Target, a DUF7718 domain-containing protein from a Chloroflexota bacterium: MTETTYIIDLTPGGENRYRHHHVLEKNKLVEFRLQYEAYLDGKWHAVARYDSFHGFAHRDVMHPDGTETKTVFQNWDYHQVLTFGERDLKQNWVTYRRAYERELNQWKQRRKDKR

Starting binder, a nanobody (VHH), numbered sequentially along its chain: DVQLQESGGGSVQAGGSLTLSCTASGLTSSHPLMGWYRQAPGKERELIATIFRDGDANYKDSVQGRFIITRDNTGDNTKSTVTLQMNRLKPEDTAVYYCNTGDFLTGRVTWGQGTRVTVSS

Structure prediction before any mutation:
């Protein structure tokens, strides 16, 4: 059993990071979790994630209201999803961040209006 | 709709080479990754190589250095041909080889029908 865990800073300012975790058993990928995290408003937000939680691969796109948009990769090999997910998060995090920030500003405005 | 057709399977003696081909049509921008799998008798299907549209490739350790995956994107970006060059073949490489691709927006996967490779000692 081999476990790999690391974090990569995606920008020099340290406000965007890629978190990686996977487990191999006899060279078979049995578990993984890949996550893009953004530093916003003084704290870290999980924005997008690929993982094998619950025994199948899926992608979660998080929203500031606490909900998630889930895509299930039913019948996909975990290596295929990990390979895509790692590249997706490392290369497309700007798109994920911009969408999350737009939603976060809207969510904060709605909460102010309810006061 | 995505369609995949494998070809190039056959019989070869150990130490020989074969080239497999997978022609794909109906691809969209949500199909960035294509892969080759194999299933030996009595075993689970296993991923052996993947390739992105720009040629970035990954290999399972058991085939690293012996197999070469390449990808040619022609036409209007809805088509690709993916090639698997298999060198220094071993009897353990005997399997049905499948290509596939997946839609990363919907989670739908498409498989080819497979091509049989037999490596005799």
């Amino acid at each position: 059993m081999t476990e790999t865990t690391y974090i990569i800073d995606l920008t020099p300012g340290g406000e965007n990071r890629y978190r990686h975790h996977h487990v191999l058993e006899k060279n078979k990928l049995v578990e993984f979790r890949l996550q893009y995290e953004a530093y916003l408003d003084g704290k870290w937000h999980a924005v997008a994630r690929y993982d094998s939680f619950h025994g199948f691969a899926h992608r979660d796109v998080m929203h500031p209201d606490g909900t998630e948009t889930k895509t299930v990769f039913q019948n996909w090999d975990y290596h295929q999803v990990l390979t895509f997910g790692e590249r997706d998060l490392k290369q497309n995090w700007v798109t994920y961040r911009r969408a999350y920030e737009r939603e976060l500003n809207q969510w904060k405005q709605r909460r102010k209006d309810k006061r | 709709d995505v369609q995949l057709q494998e070809s190039g399977g056959g019989s070869v003696q150990a130490g020989g080479s074969l080239t497999l081909s997978c022609t794909a049509s109906g691809l969209t921008s949500s199909h960035p990754l294509m892969g080759w799998y194999r299933q030996a008798p009595g075993k689970e299907r296993e991923l052996i190589a993947t390739i992105f549209r720009d040629g970035d490739a990954n290999y399972k350790d058991s085939v690293q250095g012996r197999f070469i995956i390449t990808r040619d994107n022609t036409g209007d970006n809805t088509k690709s041909t993916v090639t698997l060059q298999m060198n220094r073949l071993k009897p353990e490489d005997t399997a049905v080889y499948y290509c596939n691709t997946g839609d990363f927006l919907t989670g739908r996967v498409t498989w080819g029908q497979g091509t049989r490779v037999t490596v005799s000692s």

The site centres on a helical stretch of the target carrying His79, Gln80, Val81, Thr83, Phe84 and Arg87. Beside it lie the loop residues Phe73, Trp76 and Asp77, and the strand residues Lys28, Arg59, Thr71 and Val72. The nanobody meets this surface with all three CDR loops and part of its framework.

All structures and outcomes here are computed, not measured. Each mutant carries edits to the binder and is compared with the parent sequence, the best design up to that point.

## Mutant 1: Ser30→Gly and Asp103→Asn

Ser30 in CDR1 has no steady contact with the target, and Asp103 in CDR3 only grazes the target's Trp76. The predicted interaction gains strength over the parent sequence, and both edits carry forward.

Neither position changes its contacts, but the binder's Phe104 now also packs against the target's Gln80. Removing a charge next to Phe104 may help CDR3 settle, though the two edits cannot be separated.

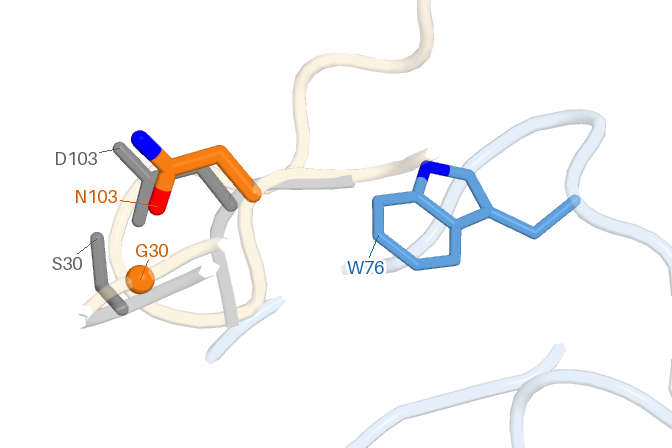
Ser30→Gly and Asp103→Asn with the target's Trp76, showing old side chains in gray, new ones in orange and target residues in blue. The close-ups each come from a single predicted structure, whose polar contacts are dashed; only those that persist from model to model count as bonds in the text.

## Mutant 2: Phe52→Thr

Phe52 in CDR2 lies against Thr83, Phe84 and Arg87 of the target helix. For this mutant, we'd expect binding to be much weaker than the parent's.

No reliable pose emerges. Threonine is probably too short and polar to replace a ring that spans three helix residues.

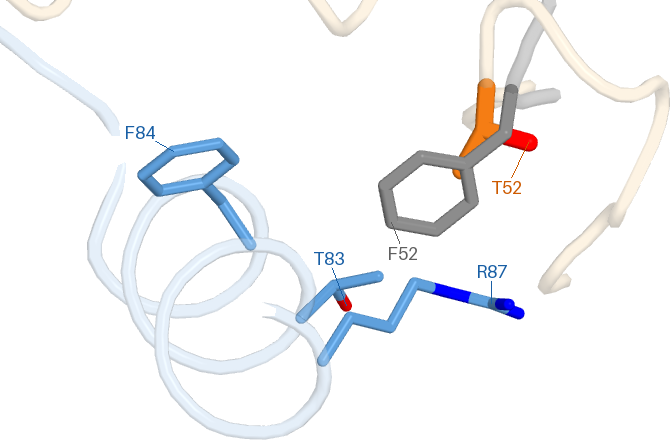
Phe52→Thr with the target's Thr83, Phe84 and Arg87.

## Mutant 3: Val109→Ala

Val109 in CDR3 packs against the target's Trp76. The edit improves predicted affinity and joins the parent sequence.

Alanine still reaches Trp76, and the binder's framework Leu47 picks up contacts with the target's Asp77 and Gln80. A smaller side chain may let the two surfaces sit more snugly.

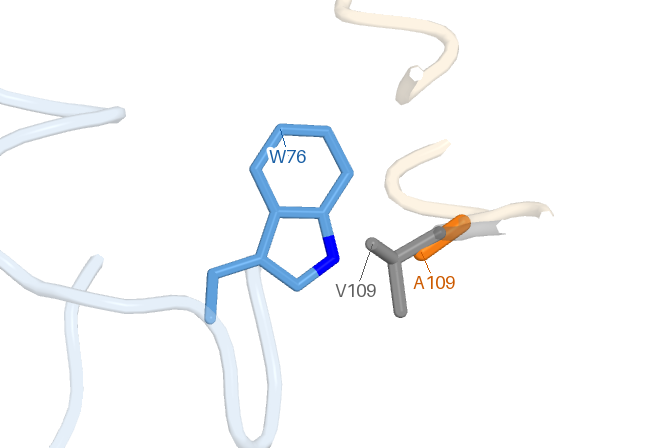
Val109→Ala with the target's Trp76.

## Mutant 4: Asn100→Met and Ala109→Tyr

In CDR3, Asn100 hydrogen-bonds to the target's Gln80, and Ala109 rests on its Trp76. The modelled interaction loses a great deal of strength against the parent sequence.

Met100 hardly reaches Gln80, while Tyr109 packs on Trp76 and makes its own hydrogen bond to Gln80. The loss of the asparagine's bond, crowding by the tyrosine, or both could be responsible.

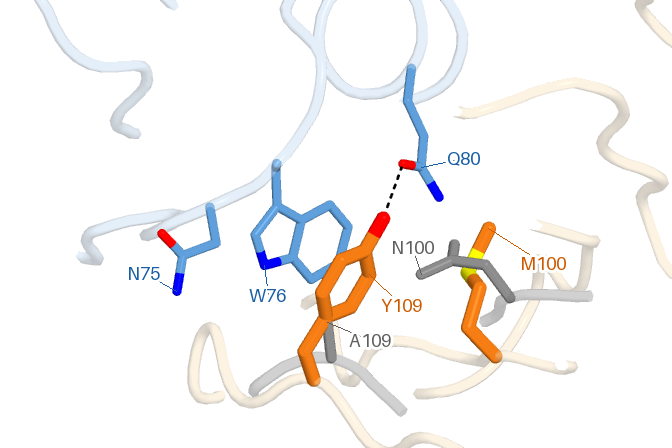
Asn100→Met and Ala109→Tyr with the target's Asn75, Trp76 and Gln80.

## Mutant 5: Thr50→Leu

Thr50 in CDR2 makes only faint contact with the target's Thr83. We'd expect this mutant to bind more strongly than the parent sequence, which it replaces.

Leu50 packs against both Gln80 and Thr83. In the binder's framework, Tyr37 gains a hydrogen bond to the target's Asp77, while Leu47 loses its contacts with Asp77 and Gln80. The longer, nonpolar leucine likely fills a gap against the helix.

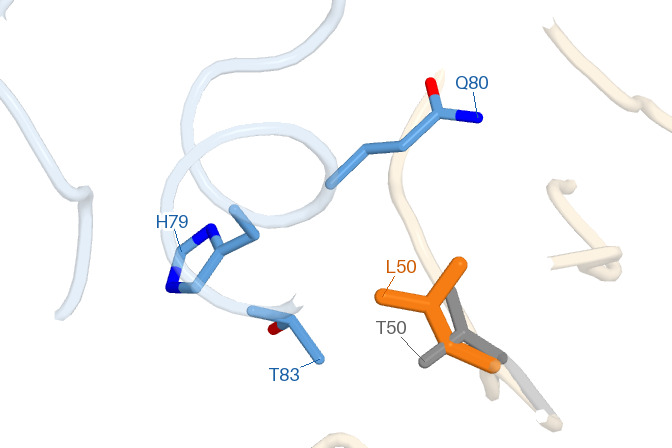
Thr50→Leu with the target's His79, Gln80 and Thr83.

## Mutant 6: Leu33→Gln and Phe52→His

Leu33 in CDR1 packs on the target's Gln80, and Phe52 covers its Thr83, Phe84 and Arg87. Together the edits weaken predicted affinity.

Gln33 hydrogen-bonds to the backbone of Gln80, but His52 holds only Arg87. The binder's Leu47 regains the target's Asp77, while two framework links disappear: Tyr37's hydrogen bond to Asp77 and Glu44's salt bridge to the target's Lys28. Reduced nonpolar cover of the helix is a plausible cause, though either edit could contribute.

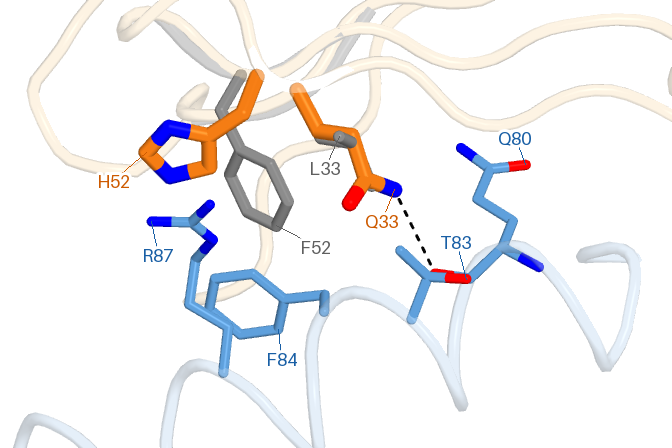
Leu33→Gln and Phe52→His with the target's Gln80, Thr83, Phe84 and Arg87.

## Mutant 7: Asn100→Arg

Asn100 forms a hydrogen bond with the target's Gln80. In the prediction, the interaction loses strength against the parent sequence.

Arg100 also bonds to Gln80 and adds packing on the target's Trp76. The binder's Leu47 again picks up Asp77, but the framework links from Tyr37 and Glu44 are lost. The long side chain may shift the binder, suggesting that size matters here as well as hydrogen bonding.

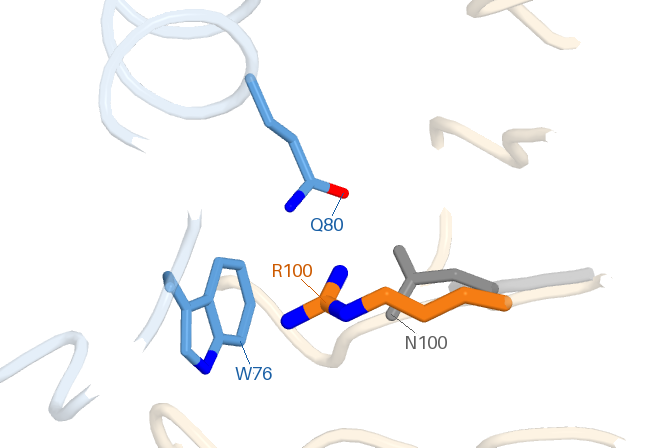
Asn100→Arg with the target's Trp76 and Gln80.

## Mutant 8: Leu105→Lys and Ala109→Ser

Leu105 in CDR3 brushes the target's Arg59 and Thr71, and Ala109 sits against its Trp76. Binding is expected to be stronger than the parent's, and both edits are kept.

Lys105 brushes the same two residues and Ser109 stays on Trp76, so the contacts do not explain the gain. Serine does keep position 109 small, but neither edit can be credited alone.

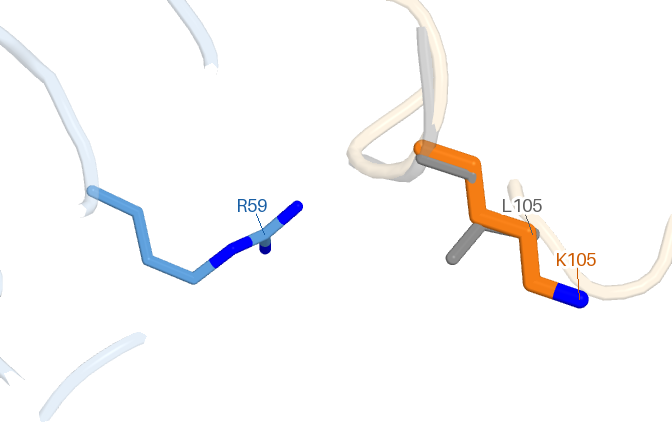
Leu105→Lys with the target's Arg59.

## Mutant 9: Leu33→Tyr and Phe104→Asp

Leu33 now lightly touches the target's Gln80 and Phe84. Phe104 in CDR3 nestles among the target's Phe73, Trp76, Gln80, Val81 and Phe84, with a backbone hydrogen bond to Arg59. The pair sharply weakens predicted affinity.

The mutant has no dependable pose. A charged aspartate is a poor match for this largely nonpolar pocket and is the likelier culprit, although the bulk of Tyr33 may also matter.

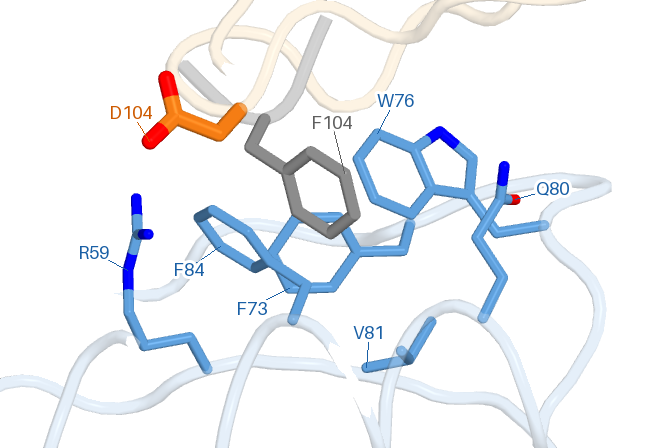
Phe104→Asp with the target's Arg59, Phe73, Trp76, Gln80, Val81 and Phe84.

## Mutant 10: Gly102→Ala

Gly102 in CDR3 just skims the target's Trp76 and Gln80. The computed interaction is far weaker than that of the parent sequence.

Ala102 packs on Trp76, and the binder's Leu33 gains packing on the target's Phe84, but Ser109 loses its contact with Trp76. Even a methyl group may hold the loop away from its seat, or the turn may need backbone angles that glycine adopts most easily.

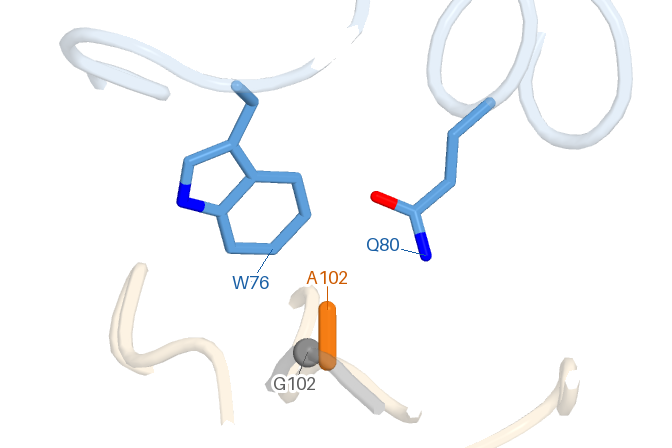
Gly102→Ala with the target's Trp76 and Gln80.

## Mutant 11: Pro32→His and Gly102→Pro

Pro32 in CDR1 rests on the target's Phe84, and Gly102 passes close to its Trp76 and Gln80. For this mutant, we'd expect much weaker binding than the parent's.

His32 keeps the Phe84 contact, and Pro102 presses on Trp76 and Gln80. The binder's Phe104 loses Gln80, and the Tyr37 hydrogen bond and Glu44 salt bridge vanish. This fits a need for glycine at 102, though the effect of His32 is not isolated.

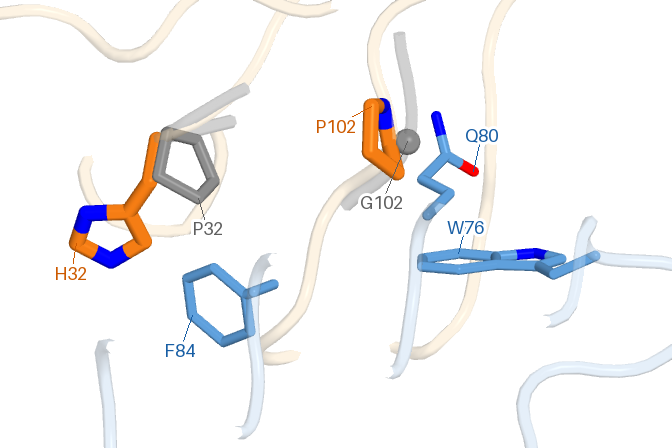
Pro32→His and Gly102→Pro with the target's Trp76, Gln80 and Phe84.

## Mutant 12: Asp54→His

Asp54 in CDR2 forms a salt bridge with the target's Arg87. The edit greatly lowers predicted affinity.

The complex can no longer be modelled with confidence. Histidine is bulkier and lacks the negative charge that complements arginine, and the binder's Asp56, which also pairs with Arg87, apparently cannot compensate.

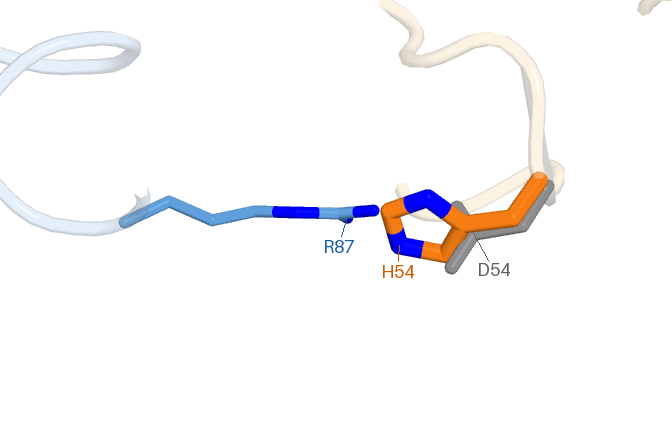
Asp54→His laid onto the parent's pose, with the target's Arg87.

## Mutant 13: Leu50→Thr

Leu50 packs against the target's Gln80 and Thr83, and this edit restores the starting residue. The predicted interaction loses strength against the parent sequence.

Thr50 again makes only glancing contact with Thr83, and the binder's Tyr37 loses its hydrogen bond to the target's Asp77. This mirrors mutant 5 and supports the idea that leucine fills useful space.

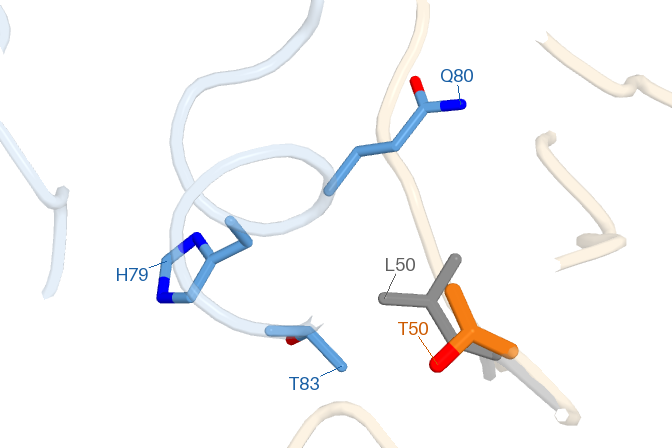
Leu50→Thr with the target's His79, Gln80 and Thr83.

## Mutant 14: Leu50→Gln and Gly102→Thr

Leu50 lies on the target's Gln80 and Thr83, while Gly102 grazes its Trp76 and Gln80. We'd expect binding to be far weaker than the parent's.

No trustworthy pose is found. Glutamine puts a polar group where leucine packs, and threonine adds a branched side chain where even alanine is costly. The edit at 102 might suffice, so this says little about Gln50 alone.

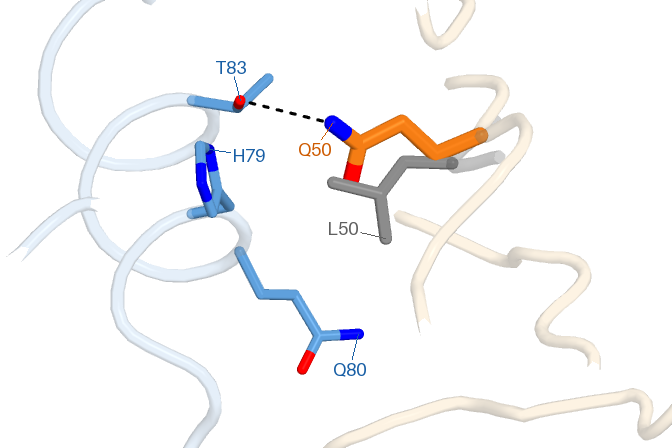
Leu50→Gln with the target's His79, Gln80 and Thr83.

## Mutant 15: Asn58→Lys

Asn58 in CDR2 has only marginal contact with the target's Thr83. The edit leaves predicted affinity about as it is and is not carried forward.

Lys58 makes the same light contact. The position probably lies at the rim, where a long, charged side chain can point into solvent.

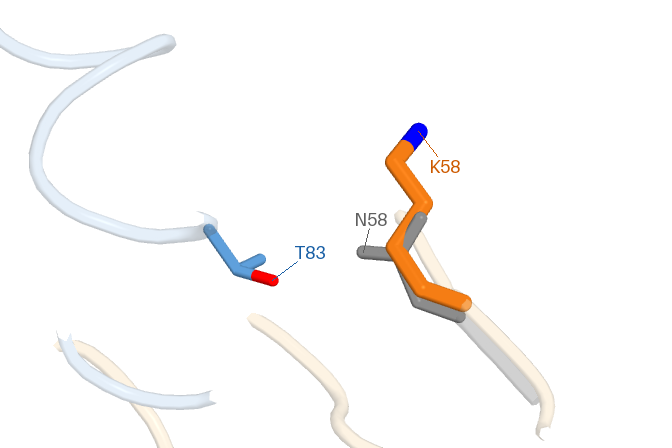
Asn58→Lys with the target's Thr83.

## Mutant 16: Phe52→Leu and Phe104→Tyr

Phe52 covers the target's Thr83, Phe84 and Arg87. Phe104 fills the pocket formed by the target's Phe73, Trp76, Gln80, Val81 and Phe84, and its backbone bonds to Arg59. The modelled interaction loses much of its strength against the parent sequence.

Although both edits look conservative, no convincing pose results. Leucine lacks the flat ring that lies on the helix, and tyrosine may force a hydroxyl into a snug, nonpolar space. Either could account for the loss.

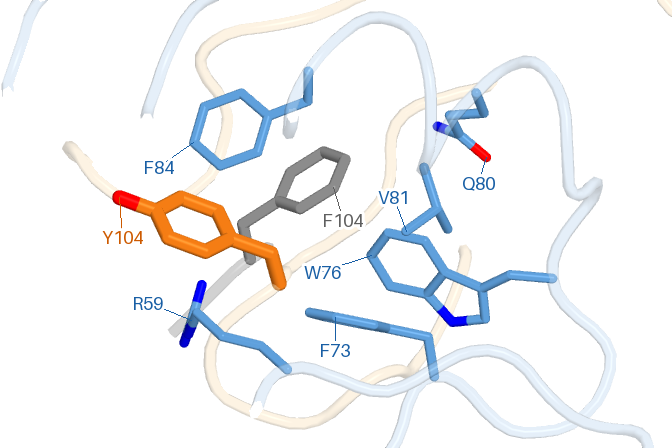
Phe104→Tyr laid onto the parent's pose, with the target's Arg59, Phe73, Trp76, Gln80, Val81 and Phe84.

## The final design

The best design overall is mutant 8: DVQLQESGGGSVQAGGSLTLSCTASGLTSGHPLMGWYRQAPGKERELIALIFRDGDANYKDSVQGRFIITRDNTGDNTKSTVTLQMNRLKPEDTAVYYCNTGNFKTGRSTWGQGTRVTVSS

It differs from the start by Ser30→Gly, Thr50→Leu, Asp103→Asn, Leu105→Lys and Val109→Ser. Its interface is modelled with confidence, and it is predicted to bind much more strongly than the starting nanobody.

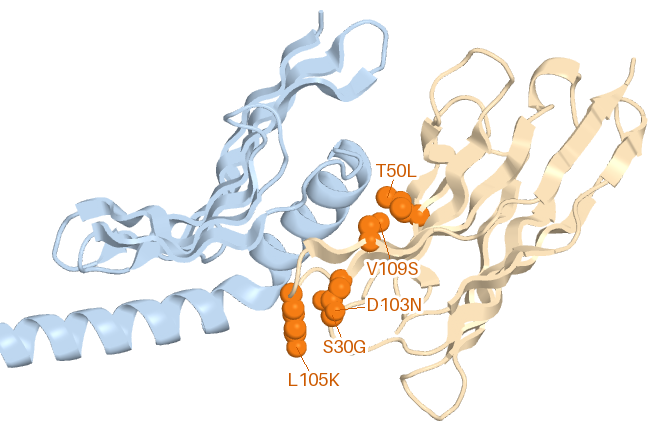
The whole final complex, with the target in pale blue, the binder in pale orange and side chains that differ from the start as orange spheres.

## What this target wants

The predictions favor two phenylalanines on the binder: Phe52 across the target's Thr83, Phe84 and Arg87, and Phe104 in the pocket lined by Phe73, Trp76, Val81 and Phe84. The evidence is direct for Phe52, whereas Phe104 is only ever changed alongside another edit. Leucine at binder position 50 extends the packing onto the target's Gln80 and Thr83.

Among polar contacts, they favor an acidic residue at binder position 54, paired with the target's Arg87 beside Asp56, and a compact Asn100 bonded to the target's Gln80. The final model also links the binder's Tyr37 to Asp77 and Glu44 to Lys28, and the backbones of its Phe104 and Gly107 to Arg59 and Trp76.

Near the target's Trp76, the predictions favor small binder residues: glycine at 102, and alanine or serine at 109. Rim positions 58 and 105 tolerate lysine. The changes to avoid are replacing either phenylalanine, removing the charge at 54, and adding bulk at 100 or 102, even when the larger side chain makes a new contact.